Editing a minibinder against an Hpt domain-containing protein

The binder covers a mostly helical face of an Hpt domain-containing protein from Micrococcaceae, where a hydrophobic patch lies among charged side chains. All structures and binding changes described here come from computation, and none has been measured.

Target sequence: MPEWGPARLEPAKIRRLAEDIENPTAALNFLGDFLSMLPGRITRILDTLAERDAKRAMDATLSLKITSAMTGAVEAESYCRRIESLIRCGAFEEATETAQVLHGIVTTLMVAGPSLLLDARSDLQGFEAQPSRQEPAV

Starting binder, 94 residues: DDEDEDESEDLADLEKQVRRLLDALRAKNAAAGRSGSKGKVSKSIVELLLAYYAWENGGSFDDYEAARAALEKDEDSDDEKRAEFARLVLELLD

Modelled complex:
Amino acid sequence: MPEWGPARLEPAKIRRLAEDIENPTAALNFLGDFLSMLPGRITRILDTLAERDAKRAMDATLSLKITSAMTGAVEAESYCRRIESLIRCGAFEEATETAQVLHGIVTTLMVAGPSLLLDARSDLQGFEAQPSRQEPAV
Amino acid sequence: DDEDEDESEDLADLEKQVRRLLDALRAKNAAAGRSGSKGKVSKSIVELLLAYYAWENGGSFDDYEAARAALEKDEDSDDEKRAEFARLVLELLD
Repeated sequence: MPEWGPARLEPAKIRRLAEDIENPTAALNFLGDFLSMLPGRITRILDTLAERDAKRAMDATLSLKITSAMTGAVEAESYCRRIESLIRCGAFEEATETAQVLHGIVTTLMVAGPSLLLDARSDLQGFEAQPSRQEPAV
Repeated sequence: DDEDEDESEDLADLEKQVRRLLDALRAKNAAAGRSGSKGKVSKSIVELLLAYYAWENGGSFDDYEAARAALEKDEDSDDEKRAEFARLVLELLD
């Protein structure tokens, strides 16, 4: 079984993001934003699928897919790929059913969110020379 | 009537995440002092930036070449934010 069960993130993804932008604080902020935006994103996917608006449903699904890939939410990313394929085929009922499963996966991530953030912060402390300047952290 | 509030919320959420990445990349580029080796960015960051751009302009999220062409046009945009975004992303695509 992969280590990326519904309540987990692949830690290499956030580490890679922090390395790519040379800023672990910004990577953690991105992850925090991802987790806080999950309810709105899954609701948008479900709503646009119910409207059978293929273009808007695809855009909403893409937003979740790509940010899931960046944060290591690999199961959520996988379900988004399935939803994309179903939208392209016009299979909106099946896409909605798939999005309902995705909703459960996303809910698990939301519930574990504080834990996931703490784990990511601990993992990134290998960047002990943080680029934090004297900027207030308010 | 603003009946597009749901679209505005998704756009605002994505823009917030994109802006944080752009601020970090801008700081990295300033430290490098050149437009050349801006540092490699992951494919996922590039995909996010292109998806955001395509979505904002009503384009296809999977059409990389169309998104690139639209970015090239935006380099000359009267909107300084759009022009700056386009220049940064095109430099990262090298």

At the start, the binder's first helix runs across target Ile21, Phe30 and Met37 and forms salt bridges with Asp33 and Arg44. Its third helix meets target Leu17, Ile66 and Met70. Each candidate is built from and compared with the parent, the best design so far. Edits always refer to binder positions.

Candidate 1. Summary for K16Q with L21M, both in the first helix: a predicted setback. In the parent, Lys16 pairs with target Asp33 and Leu21 rests against target Phe30. Glutamine removes the charge, and methionine replaces a branched side chain with a more flexible one. The variant cannot be placed reliably, so neither its contacts nor the responsible edit can be identified.

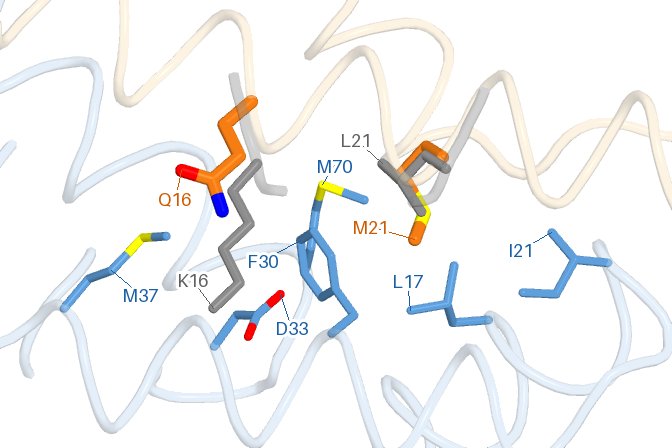
K16Q and L21M near target Phe30 and Asp33, with old side chains in gray, new ones in orange and target residues in blue. Dashes in these pictures mark polar contacts in a single prediction; only those that persist from model to model count as bonds in the text.

Candidate 2. Predicted affinity after D13N and A24L, also in the first helix: reduced. Binder Asp13 lies against target Met37, and Ala24 against target Ile21. The new pose is uncertain. Losing an acid near the target's arginines may cost attraction, and leucine may be too large for the alanine's space.

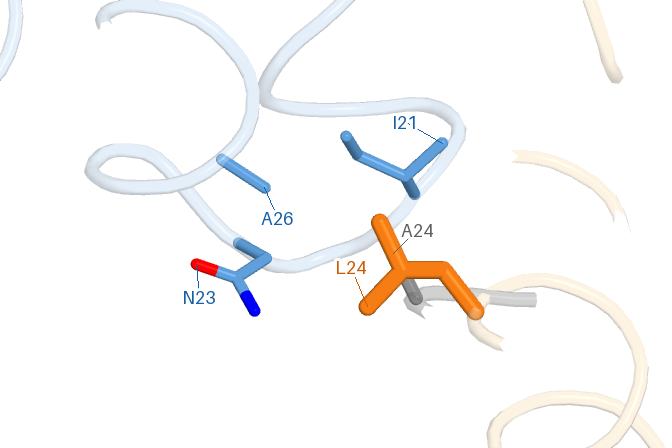
A24L beside target Ile21, Asn23 and Ala26.

Candidate 3. For modelled binding, A24F with K28I is harmful. Binder Lys28, further along the first helix, touches target Ile21 and Glu22 and donates a hydrogen bond to the Asp20 backbone. An isoleucine side chain cannot make that bond, and phenylalanine adds considerable bulk at position 24. Either could matter, but no dependable pose emerges.

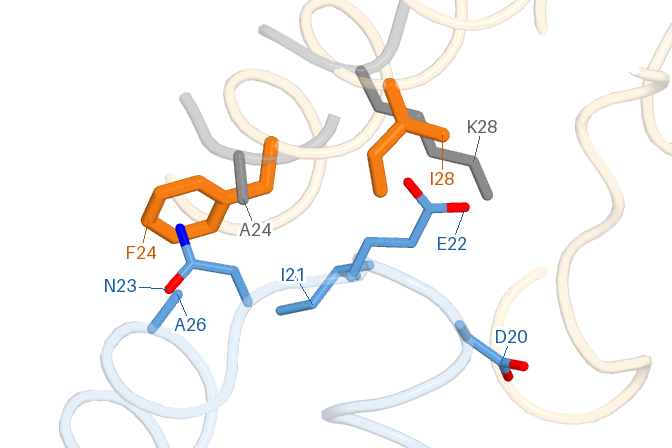
A24F and K28I with target Asp20, Ile21, Glu22 and Ala26.

Candidate 4. In simulations, the L21Y and L48F variant is predicted to bind less favorably than the parent. Both binder leucines contact target Phe30, and Leu48, in the third helix, also reaches Ile66 and Met70. Two aromatic rings may overfill this shared space, although the complex is too uncertain to show a clash.

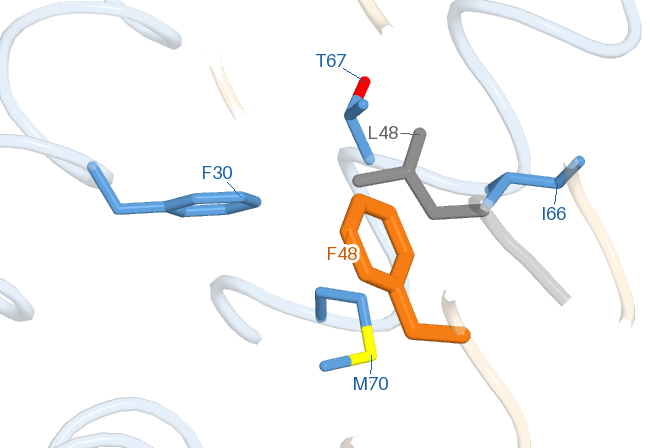
L48F among target Phe30, Ile66, Thr67 and Met70.

Candidate 5. L21T with A24Y amounts to a predicted setback. Threonine shortens the side chain facing target Phe30 and adds a hydroxyl, while tyrosine puts a ring where a methyl group meets target Ile21. The binder finds no convincing position, so a poor fit to the hydrophobic patch is only an inference.

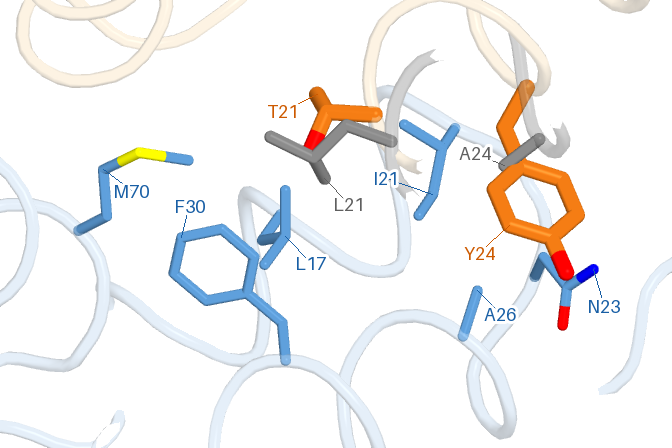
L21T and A24Y near target Ile21, Ala26 and Phe30.

Candidate 6. Computed affinity falls after L21E and A24G, and the pose is again unresolved. A carboxylate would be costly to bury against target Phe30. Glycine gives up the methyl contact with target Ile21 and tends to loosen a helix. All these candidates are dropped, leaving the starting design as the parent.

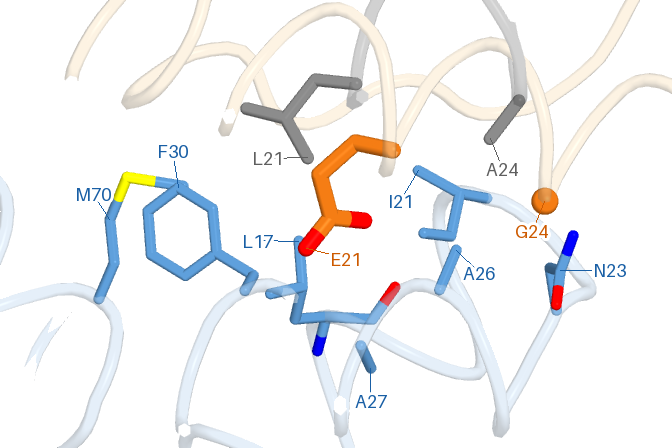
L21E and A24G, laid onto the parent's pose, near target Leu17, Ile21 and Phe30.

Candidate 7. D13E with K28R is predicted to benefit binding. Binder Glu13 keeps the contact with target Met37 and adds salt bridges to Arg41 and Arg44, plausibly because the extra methylene extends its reach. Binder Arg28 repeats the lysine's contacts, including the bond to the target Asp20 backbone, and binder Glu9 now touches target Arg44. The new salt bridges are a likely explanation, though neither edit is tested alone. Both carry forward.

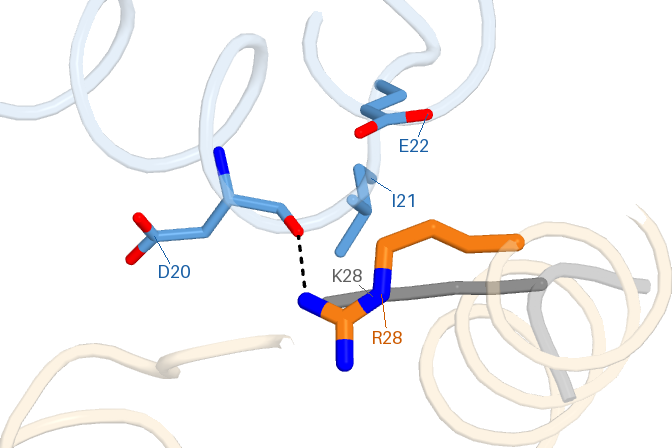
K28R beside target Asp20, Ile21 and Glu22.

Candidate 8. The E13L and L25V variant is expected to bind less favorably than the new parent. Binder Leu13 still touches target Met37 but loses both salt bridges. In the first helix, Val25 keeps the leucine's contact with target Ile21, and the binder's loop residue Ser42 picks up contact with target Asp20. The result suggests that position 13 needs its charge, although the smaller valine may contribute.

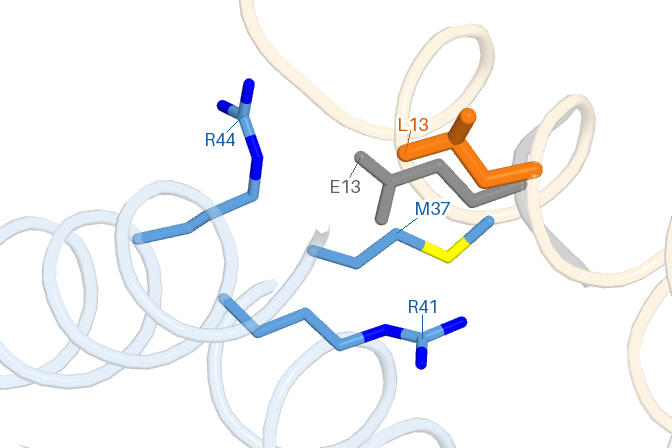
E13L with target Met37, Arg41 and Arg44.

Candidate 9. Summary for K16F with L21I: a predicted improvement. In this parent, binder Lys16 touches only target Met37, whereas Phe16 lies against both Met37 and Asp33. Binder Ile21 retains the leucine's contacts with target Leu17 and Phe30 and adds the target's own Ile21. Broader packing at either site could explain the gain. Position 16 evidently needs no positive charge here, so charge loss alone is a doubtful explanation for candidate 1. Both edits join the parent.

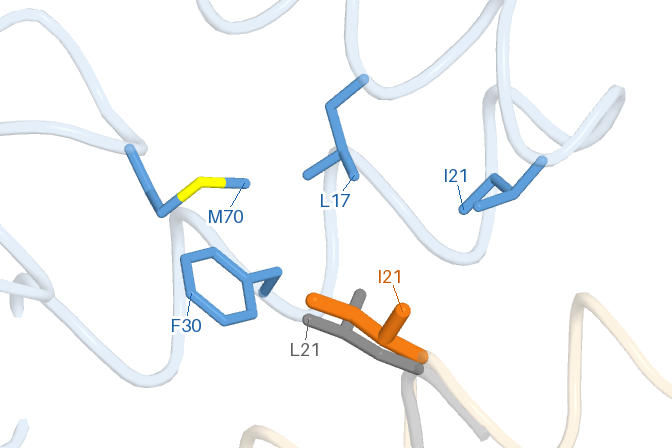
L21I among target Leu17, Ile21, Phe30 and Met70.

Candidate 10. Predicted affinity after Q17R and L25D: sharply reduced. Binder Gln17, in the first helix, lies against target Phe30 and Met37 and hydrogen-bonds to Arg41. An arginine there would face a like charge, while aspartate at position 25 would bring a charge against target Ile21. Both seem unfavorable, but there is no trustworthy pose to check.

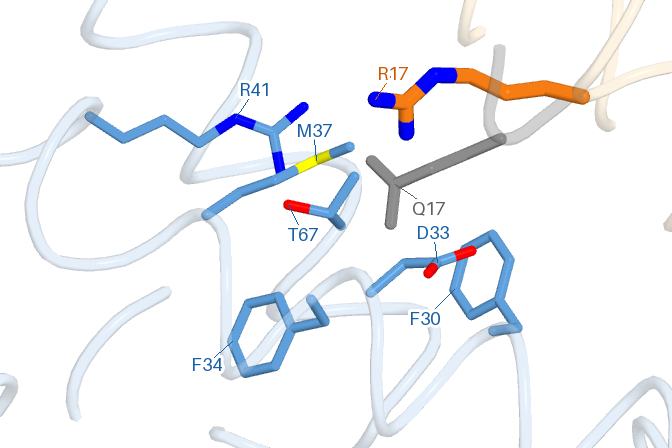
Q17R, laid onto the parent's pose, near target Phe30, Met37 and Arg41.

Candidate 11. For modelled binding, E9F with L25F is very harmful. Binder Glu9, early in the first helix, forms a salt bridge with target Arg44 that phenylalanine cannot replace. The ring at position 25 stays hydrophobic but may be the wrong shape for target Ile21. The variant's placement is uncertain, and the two effects cannot be separated.

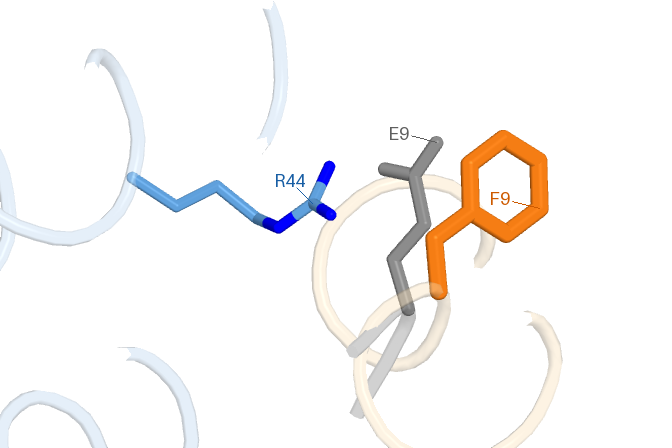
E9F beside target Arg44.

Candidate 12. The Q17Y and L48A variant is predicted to bind far less favorably than the parent, and it has no reliable pose. Tyrosine may crowd the spot where binder Gln17 bonds to target Arg41. Alanine is probably too short to cover target Ile66 and Met70 as binder Leu48 does.

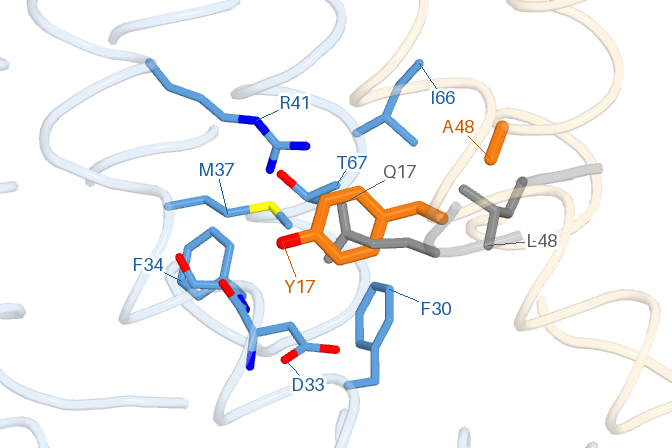
Q17Y and L48A with target Phe30, Met37, Arg41 and Ile66.

Candidate 13. Q17M with K40F comes out as a predicted setback. Binder Met17 keeps target Phe30 and Met37 and adds Asp33, Phe34 and Thr67, but the hydrogen bond to Arg41 disappears. In a binder loop, Phe40 only grazes target Asp20, where the lysine has no lasting contact. The wider packing brings no net gain, which suggests that the glutamine's polar bond matters, though K40F may share responsibility.

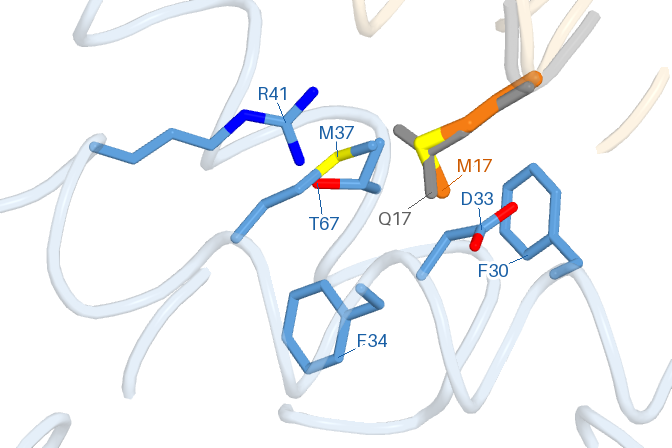
Q17M among target Phe30, Asp33, Phe34, Met37, Arg41 and Thr67.

Candidate 14. Computed affinity drops steeply after S44K and L48K, both in the third helix. Binder Ser44 brushes target Met70, and Lys44 holds no steady contact. Binder Lys48 keeps Met70 but lets go of Ile66, consistent with a charged side chain suiting this patch poorly. Elsewhere, binder Asp10 gains a backbone hydrogen bond with target Ser63, while binder Trp55 loses contact with that serine.

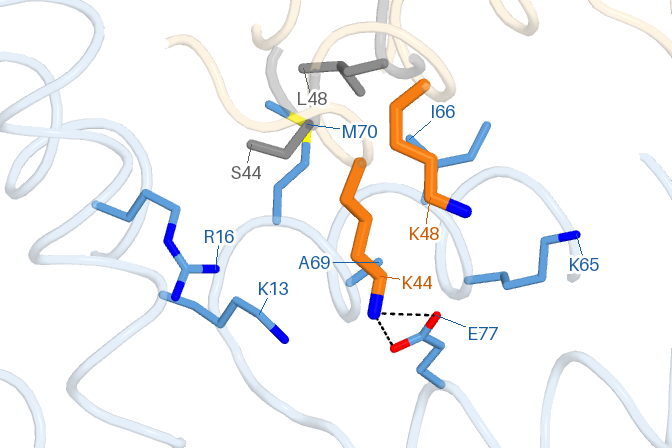
S44K and L48K near target Ile66, Ala69 and Met70.

Candidate 15. L11Y with I21P, both in the first helix, is predicted to harm binding greatly. Binder Leu11 has no stable target contact, while binder Ile21 touches target Leu17, Ile21 and Phe30. Proline lacks a backbone NH and could kink the helix at this patch. With the pose unresolved, an effect of the tyrosine cannot be excluded.

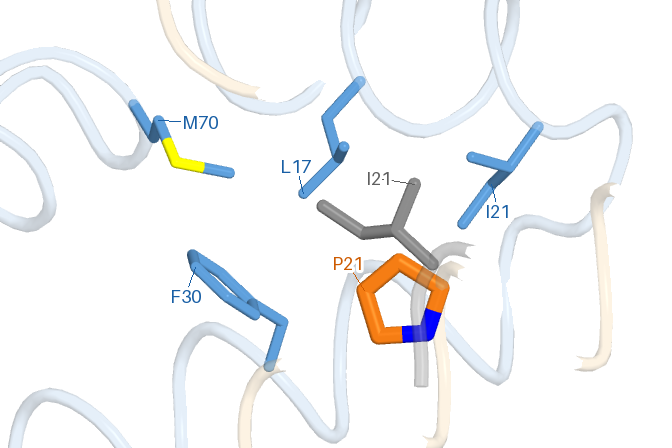
I21P near target Leu17, Ile21, Phe30 and Met70.

Candidate 16. In simulations, the D23E and W55T variant is predicted to bind far more favorably than the parent. Position 23, in the first helix, makes no steady target contact before or after. In the third helix, Trp55 touches target Ser63 and hydrogen-bonds to Asp59, and Thr55 does neither. However, binder Phe61, in a nearby loop, now lies against target Asp59 and makes a backbone hydrogen bond with it. Binder Glu47 gains target Ile66, while binder Ser42 loses a bond to target Asp20. Removing the bulky indole may let the loop settle closer, but W55T is not tested alone. Both edits carry forward.

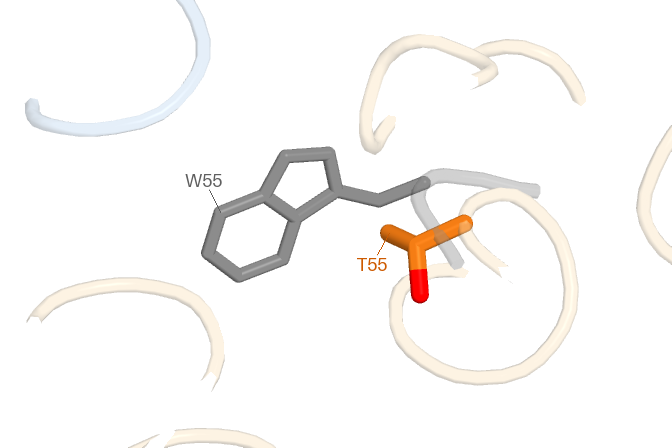
W55T, with the old binder laid onto the new pose and no target residue close enough to draw.

Candidate 17. Summary for Y52M with E56A: a large predicted setback. Neither third-helix position holds a target contact before or after. Yet binder Ile21, Val41 and Ser42 lose packing against target Ile21, Asp20 and Arg16, respectively. Binder Gln17 gains target Asp33, and Ser42 regains its bond to Asp20. Direct contacts do not explain the outcome, so the edits may act through the binder's own fold.

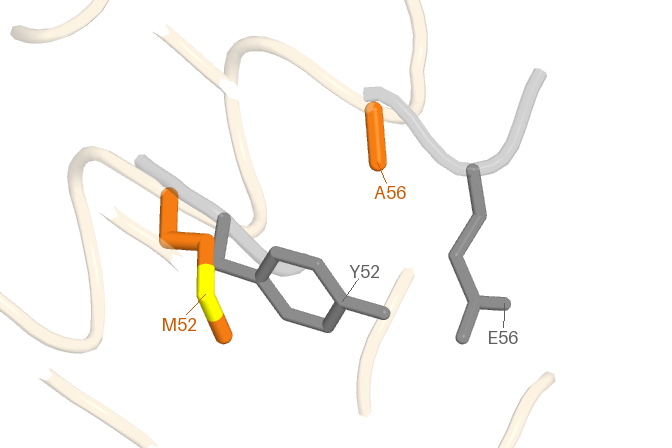
Y52M and E56A, with no target residue close enough to draw.

Candidate 18. Predicted affinity after L48Q and S60E: greatly reduced. Binder Gln48 touches target Ala69 and Met70, giving up the leucine's Phe30 and Ile66. In the loop, Ser60 skims target Lys55 and Asp59, whereas Glu60 has no lasting partner. Binder Phe16, Ile45 and Glu47 also lose contacts, while Asp10 and Gln17 gain some. A polar amide probably anchors the third helix poorly, though the added acid near target Asp59 could also hurt.

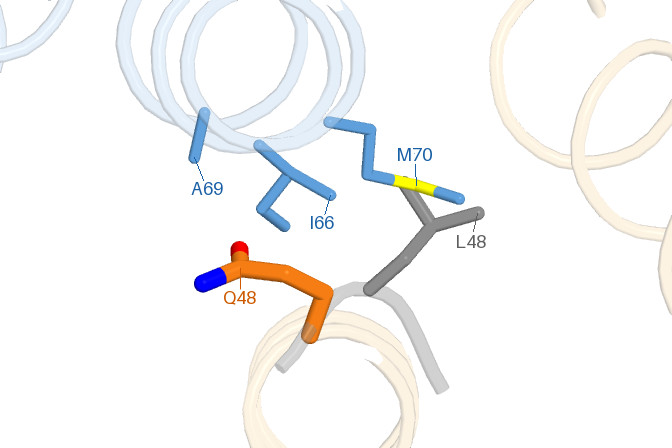
L48Q near target Ile66, Ala69 and Met70, with the old binder laid onto the new pose.

Candidate 19. For modelled binding, I45R with Y52M is strongly harmful. Binder Ile45, in the third helix, rests on target Leu17 and Asp20, but Arg45 only brushes Asp20. Position 52 stays out of contact. The pose shifts, bringing binder Asp10, Leu11 and Leu14 to target Ser63, Asp59 and Ile66. Binder Glu9 loses its salt bridge to target Arg44, and Glu13 loses Met37 and its bridge to Arg41. A lost hydrophobic anchor is plausible, but Y52M also appears in candidate 17 and may contribute.

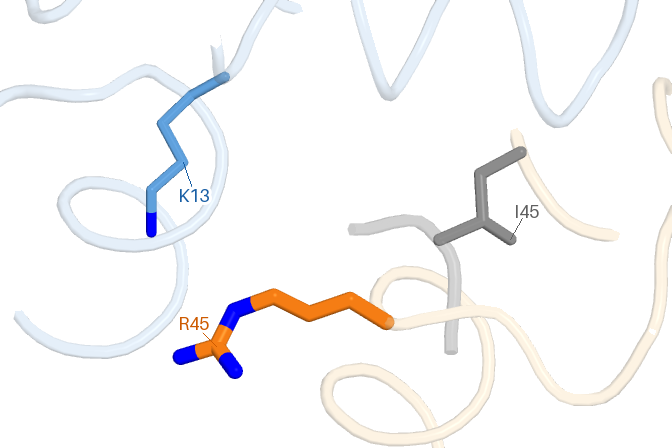
I45R near target Lys13, with the old binder laid onto the new pose.

The best design overall is candidate 16, which carries D13E, K16F, L21I, D23E, K28R and W55T. It is predicted to bind far more favorably than the start, and its interface is modelled with confidence.

Final binder: DDEDEDESEDLAELEFQVRRILEALRARNAAAGRSGSKGKVSKSIVELLLAYYATENGGSFDDYEAARAALEKDEDSDDEKRAEFARLVLELLD

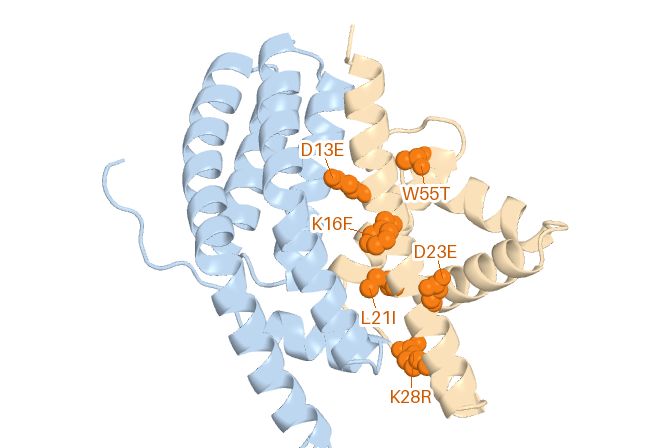
The final complex, with the target in pale blue, the binder in pale orange and side chains that differ from the start as orange spheres.

The predictions favor an aliphatic center on the binder. Ile21, Ile45 and Leu48 together cover target Leu17, Ile21, Phe30, Ile66 and Met70, with a small Ala24 and Leu25 beside target Ile21. Around this center, they favor binder acids facing target Arg41 and Arg44, especially Glu13, supported by Glu9 and Asp10. Binder Gln17 combines packing with a hydrogen bond to target Arg41, Phe16 lies over target Asp33, and Arg28 donates a bond to the target Asp20 backbone. A small residue at binder position 55 accompanies contact between the Phe61 loop and target Asp59.

Because the edits come in pairs, advice on any single position is provisional. The predictions argue against polar or charged side chains at binder positions 21, 25, 45 and 48, against rings at 21, 24, 25 and 48, and against shrinking Leu48. They also disfavor glycine or proline in the contacting helix, removing the acids at 9 and 13, and replacing Gln17 or Tyr52, even though that tyrosine makes no steady contact with the target.